# Reading an antibody interface on a Streptomyces FAD-binding protein

A histidine that follows two consecutive prolines is the most distinctive residue of this site on the FAD-binding FR-type domain-containing protein from Streptomyces. Its loop lies beside strands bearing arginine and aliphatic side chains.

Target sequence: MTMTPAEAPSPEVQIVQVDATGTALLAVVVRCLATTRLGARFRCSSPDGQAVDLVLAEIRRYPQVPVDEVDPPHGARLVLTGAGADDLHFKPGDVLRGTNPTP

The binder was an antibody Fv, beginning as: VH: QVQLQQSGPRLVRPSQTLSLTCAISGDSVSNDDDVWSWIRQSPSRGLEWLGRTFLMKRWINDYAVSVKSRITVNPDTSRNQFTLQLNSVTPEDTALYYCARADIRISPWHDVYDYWGQGTLVTVSS VL: QSALTQPASVSGSPGQSITISCTGTSSDVEKIYGVSWYQQHPDKAPKVLLYEVSKRASGVSSRFSGSKSGNTASLTISGLQAEDQADYHCSSDTRSRPVVFGGGTKLTVL

Backbone model:
């Protein structure tokens, strides 16, 4: 009998601090709620109906050490890039939930 | 003020299960800002992290590789405590056992143990 | 044996400065960025002094400072006092473990 592999939870992070926002860049310090990997994608719609589509381009811990993933309960500094980075006025407490890239 | 009060037996026979309890006051074991660990200390190994439990969406446990096959750390929300169970003990498990709290608001990067229990010296001897 | 190596003992005289090192193996260099330091007096639980290399915990004297160079973190105690006589432990994560402690350093104040 073969065992079914356990499914990994979808990436999920809670914003602790917003370091920078720009037209196509969001830099935040987060606490990890579920394993989050480099290349994870975060999509939603702004209140105006504009698409927000961000890709996790950089994960750092301490906060200058680049890593490929972060696991609970620890934090990381994330750089996300893409459409709508400044449209939602991200603030501490906001939760980003997305999709990890396929290995 | 947060306090961690330990209890449990001080003498355990080889091959038996060591069980310790850490009762929490001034905080909740289910506080999602907190990480609850067991750490032991012996002259030959110094301080040794054994494992932790914490609530992030769901309860998560992490265990040191050296004890992973024998250890369980469980929260008990109804009694506001967490426990250590270490199976199949040998004299090498003789140590002073501590419970400790890390608060991720102090550091989001790593465990920083700001409150410790009083310690329980456990002797494993036939 | 330990992923973090500390000297077994150091000593100093009252009023002097001393430094205690904590060195990761070359494979663990990146993991020592989250170094914390604990002071432990006889028959007492450890007490956190520093975290994130150099940040002081609440209530800790500015005589305690921390730094990092390469794969070595350092705890410096200035203005050494008799009550500083204790064991000192560093802690960090490694590639395979979320938490590891150094072997500890006994500080003697002469």
């Amino acid at each position: 009998m073969t065992m079914t592999p356990a499914e990994a939870p979808s990436p999920e992070v809670q914003i602790v601090q917003v370091d920078a926002t720009g037209t196509a860049l969001l830099a935040v310090v987060v606490r990890c709620l579920a394993t989050t990997r480099l290349g994870a994608r975060f999509r939603c719609s702004s209140p105006d109906g504009q698409a927000v589509d961000l890709v996790l381009a950089e994960i750092r811990r301490y906060p200058q050490v680049p890593v490929d993933e972060v696991d609970p309960p620890h934090g990381a500094r994330l750089v996300l890039t893409g459409a709508g980075a400044d449209d939602l006025h991200f603030k501490p407490g906001d939760v980003l939930r997305g999709t990890n890239p396929t290995p | 003020q947060v306090q961690l009060q330990q209890s449990g037996p001080r003498l355990v026979r080889p091959s038996q299960t060591l069980s310790l309890t850490c009762a929490i006051s001034g905080d909740s074991v289910s506080n999602d800002d907190d990480v609850w660990s067991w750490i032991r200390q012996s002259p030959s190994r110094g301080l040794e992290w054994l494992g932790r439990t914490f609530l992030m969406k769901r309860w998560i446990n992490d265990y040191a590789v050296s004890v992973k096959s024998r250890i369980t750390v469980n929260p008990d929300t109804s009694r506001n405590q967490f426990t250590l169970q270490l199976n199949s003990v040998t004299p090498e498990d003789t140590a002073l056992y501590y419970c400790a709290r890390a608060d991720i608001r102090i550091s989001p990067w790593h465990d920083v143990y700001d409150y410790w229990g009083q310690g329980t010296l456990v002797t494993v001897s036939s | 044996q330990s992923a973090l190596t500390q000297p077994a003992s150091v000593s100093g005289s009252p009023g002097q400065s001393i430094t205690i090192s904590c060195t990761g193996t070359s494979s663990d260099v990146e993991k020592i960025y989250g170094v914390s330091w604990y002071q432990q007096h006889p028959d007492k639980a450890p007490k956190v002094l520093l975290y994130e290399v150099s940040k002081r915990a609440s209530g800790v004297s500015s005589r305690f400072s921390g730094s990092k160079s390469g794969n070595t973190a350092s705890l410096t105690i200035s203005g050494l006092q008799a009550e500083d006589q204790a064991d000192y432990h560093c802690s960090s994560d490694t590639r395979s473990r979320p938490v590891v402690f150094g072997g500890g350093t006994k500080l003697t104040v002469l």

Every structure here was computed, and every verdict on binding is a prediction from a modelled interface score, with nothing measured. Binder residues are marked heavy or light, and numbering runs sequentially along each chain instead of following an antibody scheme.

## 1. Heavy R52K / light D93N

This mutant scored far below the starting design. Heavy Arg52, in CDR-H2, had rested against target Pro73, while light Asp93, in CDR-L3, had formed a salt bridge with target Arg61 and a hydrogen bond to target Tyr62. Lysine lacks arginine's flat guanidinium group, and asparagine lacks aspartate's charge. The mutant could not be placed reliably, and neither mutation could be blamed alone. The start remained the working design.

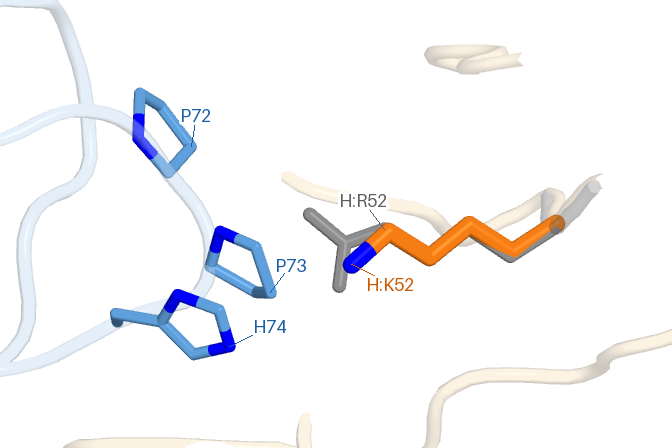
Heavy R52K is overlaid on the earlier pose near target Pro72, Pro73 and His74, with the old side chain gray, the new one orange and the target blue. These views use one predicted model apiece and draw its polar contacts as dashes; the text follows the consensus of the predictions, so the two can differ.

## 2. Light Y33N

With light Y33N, the modelled interaction probably got weaker. The tyrosine, in CDR-L1, had lain against target Tyr62 and Val65. A small polar amide would plausibly cover those side chains less well, although the mutant's pose was too uncertain to confirm this. The tyrosine stayed.

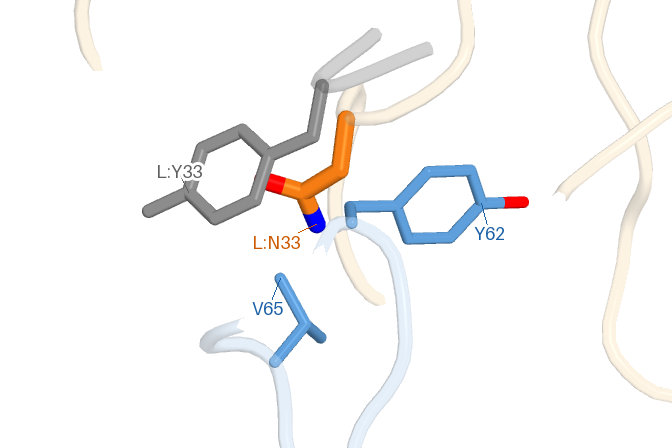
Light Y33N is shown beside target Tyr62 and Val65.

## 3. Heavy W109L

Heavy W109L made the modelled interface deteriorate sharply and was dropped. From CDR-H3, the tryptophan had spread across target Val29, Arg61, Tyr62, Pro63, Gly75 and Ala76, with backbone hydrogen bonds to Arg61 and Tyr62. No dependable pose emerged for the mutant. Leucine is also hydrophobic, so the likely lesson is that this patch needs the breadth of an indole ring.

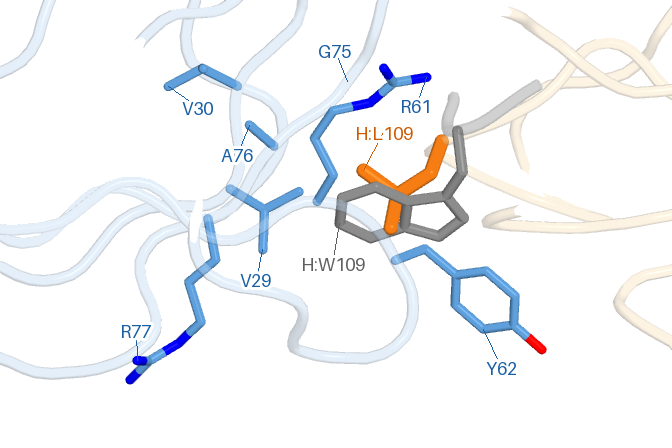
Heavy W109L is shown among target residues including Val29, Arg61, Tyr62, Gly75 and Ala76.

## 4. Heavy M56Y / light E30G

By the model, this pair was far less likely to bind. Heavy Met56, in CDR-H2, had fitted against target Arg31, Leu33 and Pro73, whereas light Glu30, in CDR-L1, had made no lasting target contact. A rigid ring may not fit where flexible methionine did, or glycine may have loosened its loop. With both changed together and no trustworthy pose, the cause stayed open. Neither was kept.

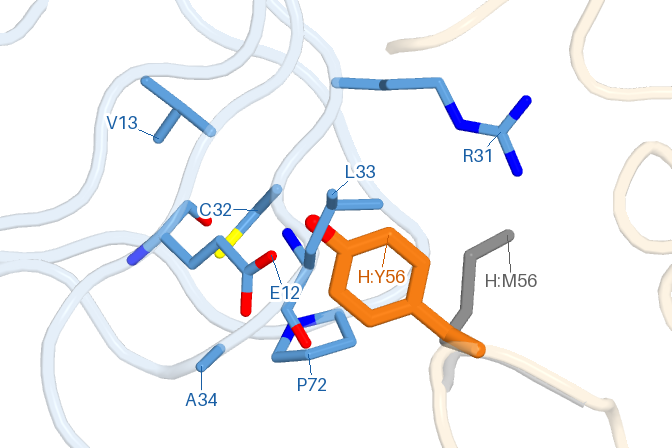
Heavy M56Y is overlaid on the earlier pose near target Arg31, Leu33 and Pro72.

## 5. Light D93S/P98L

The modelled interface improved with these CDR-L3 mutations, and the mutant became the working design. Light Ser93 only grazed target Arg61, giving up the aspartate's salt bridge and its hydrogen bond to target Tyr62. Light position 98 had no steady target contact as either proline or leucine.

The gains appeared elsewhere. Light Thr94 made a backbone hydrogen bond to target Arg61, heavy Asp111 made one to target His74, and light Arg97 settled against target Asp71. The loop may have rearranged enough to repay the lost salt bridge, but neither mutation could be credited separately.

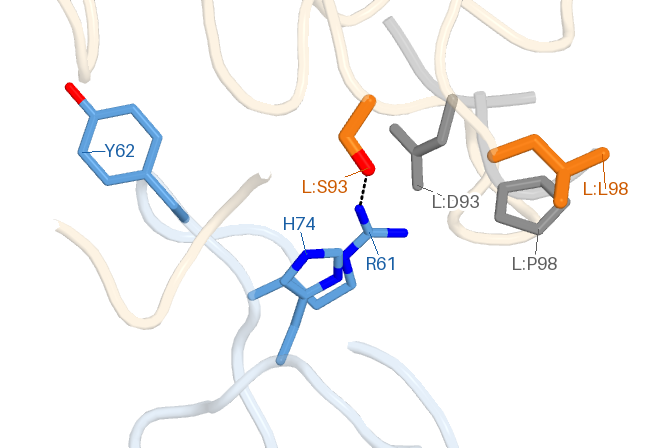
Light D93S/P98L is shown with target Arg61, Tyr62 and His74.

## 6. Heavy F54L

Heavy F54L was far inferior to the working design by the score. The CDR-H2 phenylalanine had lain against target Pro72 and Pro73, and the mutant had no reliable placement. Proline rings stack well on aromatic faces, which a branched leucine cannot offer. That probably explains the loss, and the phenylalanine was retained.

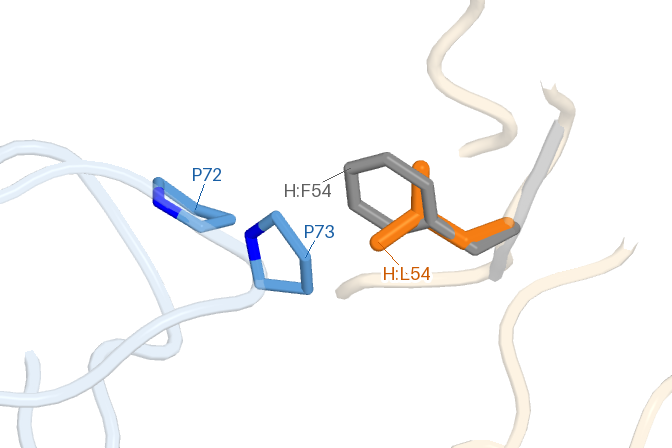
Heavy F54L is overlaid on the earlier pose beside target Pro72 and Pro73.

## 7. Heavy L55Y

Heavy L55Y scored above the working design and was carried forward. Neither leucine nor tyrosine at this CDR-H2 position touched the target consistently, so the contacts do not explain the gain. An effect on the loop's shape is possible, but was not demonstrated.

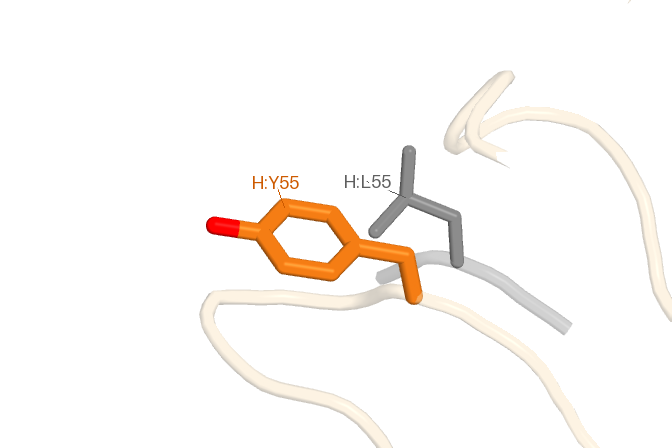
Heavy L55Y is shown with no target residue close enough to draw.

## 8. Light Y33D

The modelled interaction got weaker with light Y33D, which was set aside. In the working design, the tyrosine reached target Arg61 and Val65, but aspartate reached only Val65. Light Lys31 also lost its contact with target Val65, and light Arg95 its backbone hydrogen bond to target Arg61, although light Arg97 came to lean on that arginine. As with asparagine, a short polar side chain seemed a poor substitute for the ring, even with a positive target residue nearby.

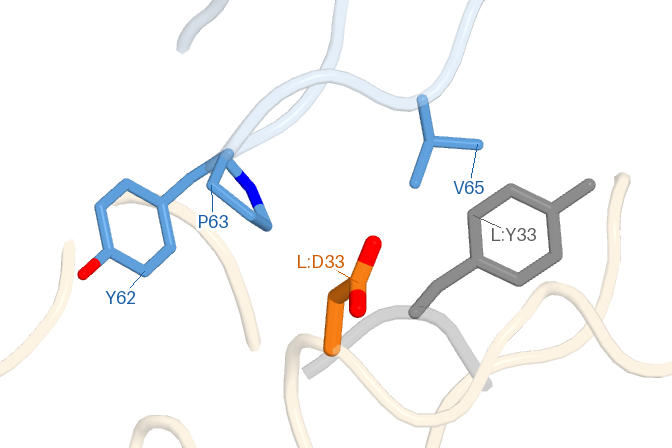
Light Y33D is shown near target Tyr62, Pro63 and Val65, with the old binder overlaid on the new pose.

## 9. Heavy V35Y/D111N

Together, these mutations scored far below the working design and were discarded. Heavy Val35, in CDR-H1, had touched target Pro73, and heavy Asp111, in CDR-H3, had hydrogen-bonded to target His74. Tyrosine could have crowded the proline, and asparagine could have disturbed the histidine pairing. This mutant, whose pose was uncertain, could not distinguish the two.

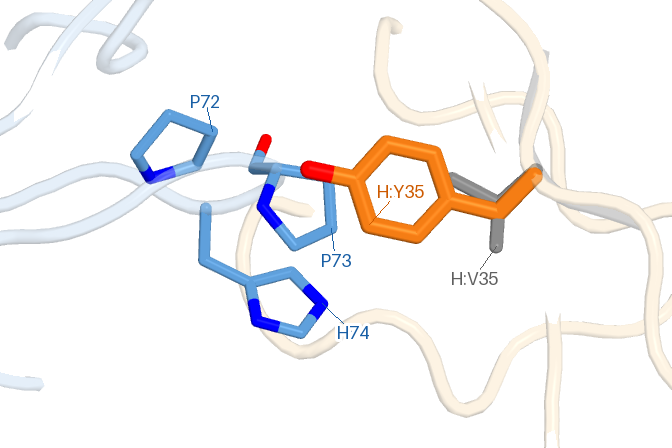
Heavy V35Y is overlaid on the earlier pose near target Pro72, Pro73 and His74.

## 10. Heavy D111N

On its own, heavy D111N left the antibody far less likely to bind, by the model. It was therefore enough to account for the previous loss, leaving the effect of heavy V35Y unknown. Again no convincing pose emerged. Asparagine nearly matches aspartate in size, but removes the charge and replaces an accepting oxygen with a donor group. The pairing with target His74 appeared to need the carboxylate, so aspartate stayed.

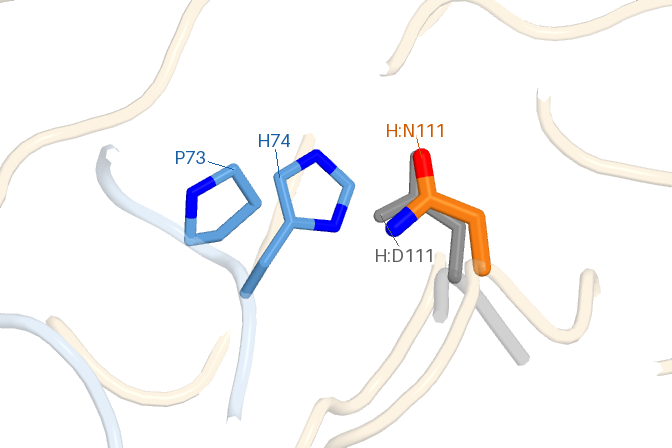
Heavy D111N is shown beside target Pro73 and His74.

## 11. Heavy P108L

Heavy P108L proved superior by the score and joined the working design. The CDR-H3 proline had made a backbone-to-backbone hydrogen bond with target Gly75. Leucine preserved it and added packing against target Arg31 and Gly75, while heavy Met56 regained contact with that arginine. The benefit probably came from a longer side chain covering more surface. Despite its charge, arginine has a hydrocarbon stem that suits such a neighbour.

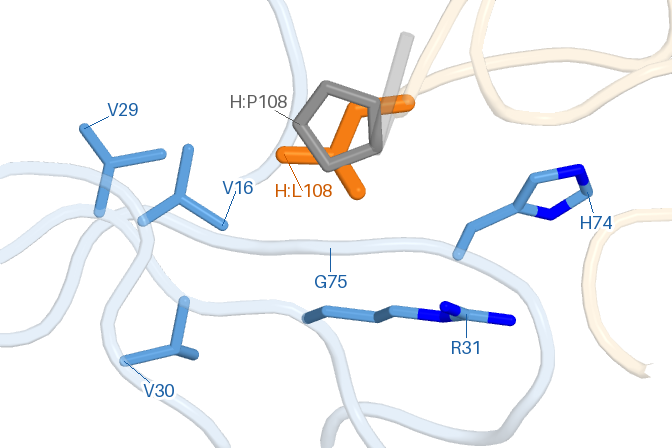
Heavy P108L is shown among target residues including Val29, Arg31, His74 and Gly75.

## 12. Heavy V35L

The modelled interface held about level with heavy V35L. Leucine met target Pro73 just as valine had. Heavy Arg52 picked up contact with that proline, while heavy Met56 lost contact with target Arg31. The position apparently tolerated a slightly larger aliphatic group without profiting from it, and valine was kept.

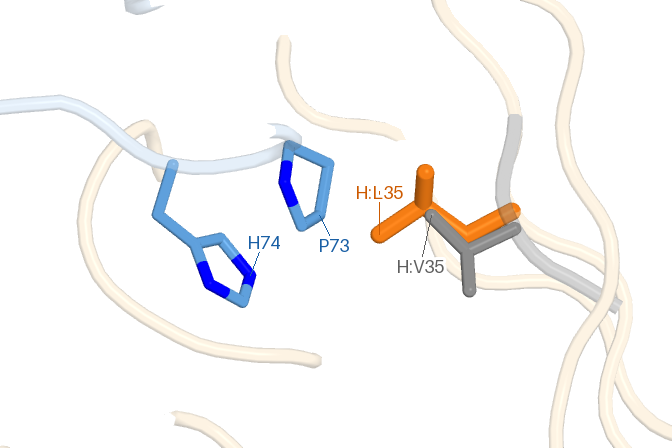
Heavy V35L is shown next to target Pro73 and His74.

## 13. Light Y33W

Light Y33W scored about the same as the working design and was not adopted. Tryptophan kept the contact with target Val65 but not the one with target Arg61. Aspartate had done likewise and fared worse, with further losses nearby. The comparison suggests that aromatic bulk mattered more here than touching the arginine.

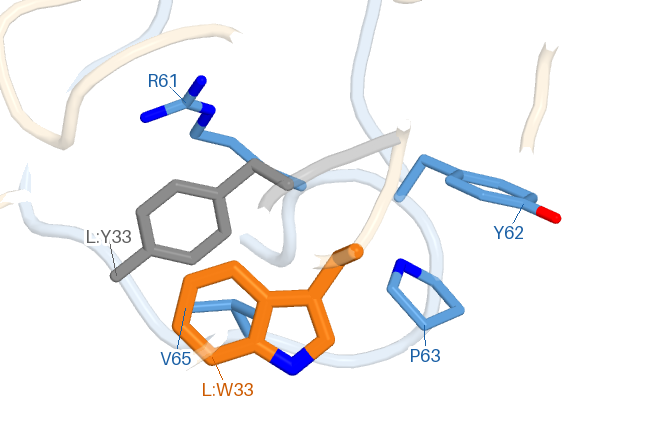
Light Y33W is shown with target Arg61, Tyr62, Pro63 and Val65.

## 14. Heavy L108P / light R97S

With this pair, the modelled interface deteriorated. Restoring heavy Pro108 kept the backbone bond to target Gly75 but removed the leucine's packing. Light Arg97 had lain along target Val70 and Asp71 and hydrogen-bonded to the backbone of target Glu69, despite the like charge of target Arg61 nearby. Serine instead bonded to target His74, and heavy Arg58 gained a hydrogen bond to the backbone of target Leu33.

Mutant 11 suggests that the return to proline contributed to the decline, but the serine's own effect was unresolved. Neither change was kept.

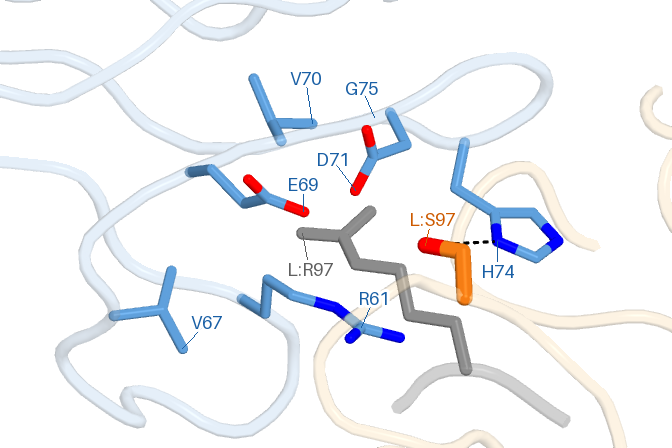
Light R97S is shown among target residues including Arg61, Glu69, Val70, Asp71 and His74.

## 15. Heavy H110T

By the model, heavy H110T was about as likely to bind as the working design. Histidine and threonine at this CDR-H3 position each merely brushed target His74, so there was presumably little to gain or lose. The histidine remained.

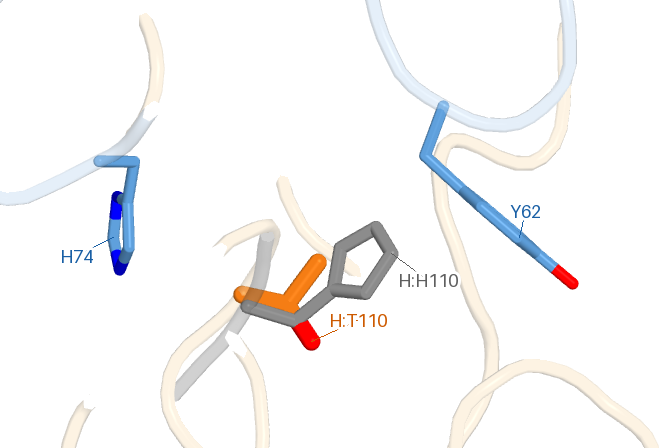
Heavy H110T is shown near target Tyr62 and His74.

## The resulting design and what the target favors

The best design in the series was mutant 11, carrying heavy L55Y/P108L and light D93S/P98L. It scored far above the start, and its interface was predicted with confidence.

Final sequence: VH: QVQLQQSGPRLVRPSQTLSLTCAISGDSVSNDDDVWSWIRQSPSRGLEWLGRTFYMKRWINDYAVSVKSRITVNPDTSRNQFTLQLNSVTPEDTALYYCARADIRISLWHDVYDYWGQGTLVTVSS VL: QSALTQPASVSGSPGQSITISCTGTSSDVEKIYGVSWYQQHPDKAPKVLLYEVSKRASGVSSRFSGSKSGNTASLTISGLQAEDQADYHCSSSTRSRLVVFGGGTKLTVL

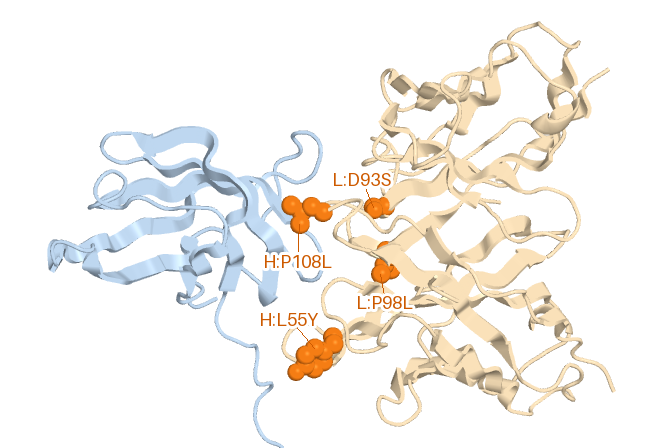
The whole final complex is shown with the target pale blue, the binder pale orange and side chains that differ from the start as orange spheres.

The predictions most clearly favor a broad aromatic at heavy 109 over target Val29, Tyr62, Gly75 and Ala76, an aromatic face at heavy 54 against target Pro72 and Pro73, and a carboxylate at heavy 111 for target His74. They also prefer leucine to proline at heavy 108, beside target Arg31, and an aromatic at light 33 against target Val65. Light Ser93 with Leu98, and heavy Tyr55, are favored for reasons that seem indirect.

Salt bridges from heavy Asp33 to target Arg31 and from heavy Lys57 to target Glu12 persisted but were never varied, and the packing of heavy Met56 was never tested alone. There is some latitude at heavy 35 and 110. The predictions argue against shrinking heavy Phe54 or Trp109 to leucine, neutralizing heavy Asp111, or placing a small polar residue at light 33.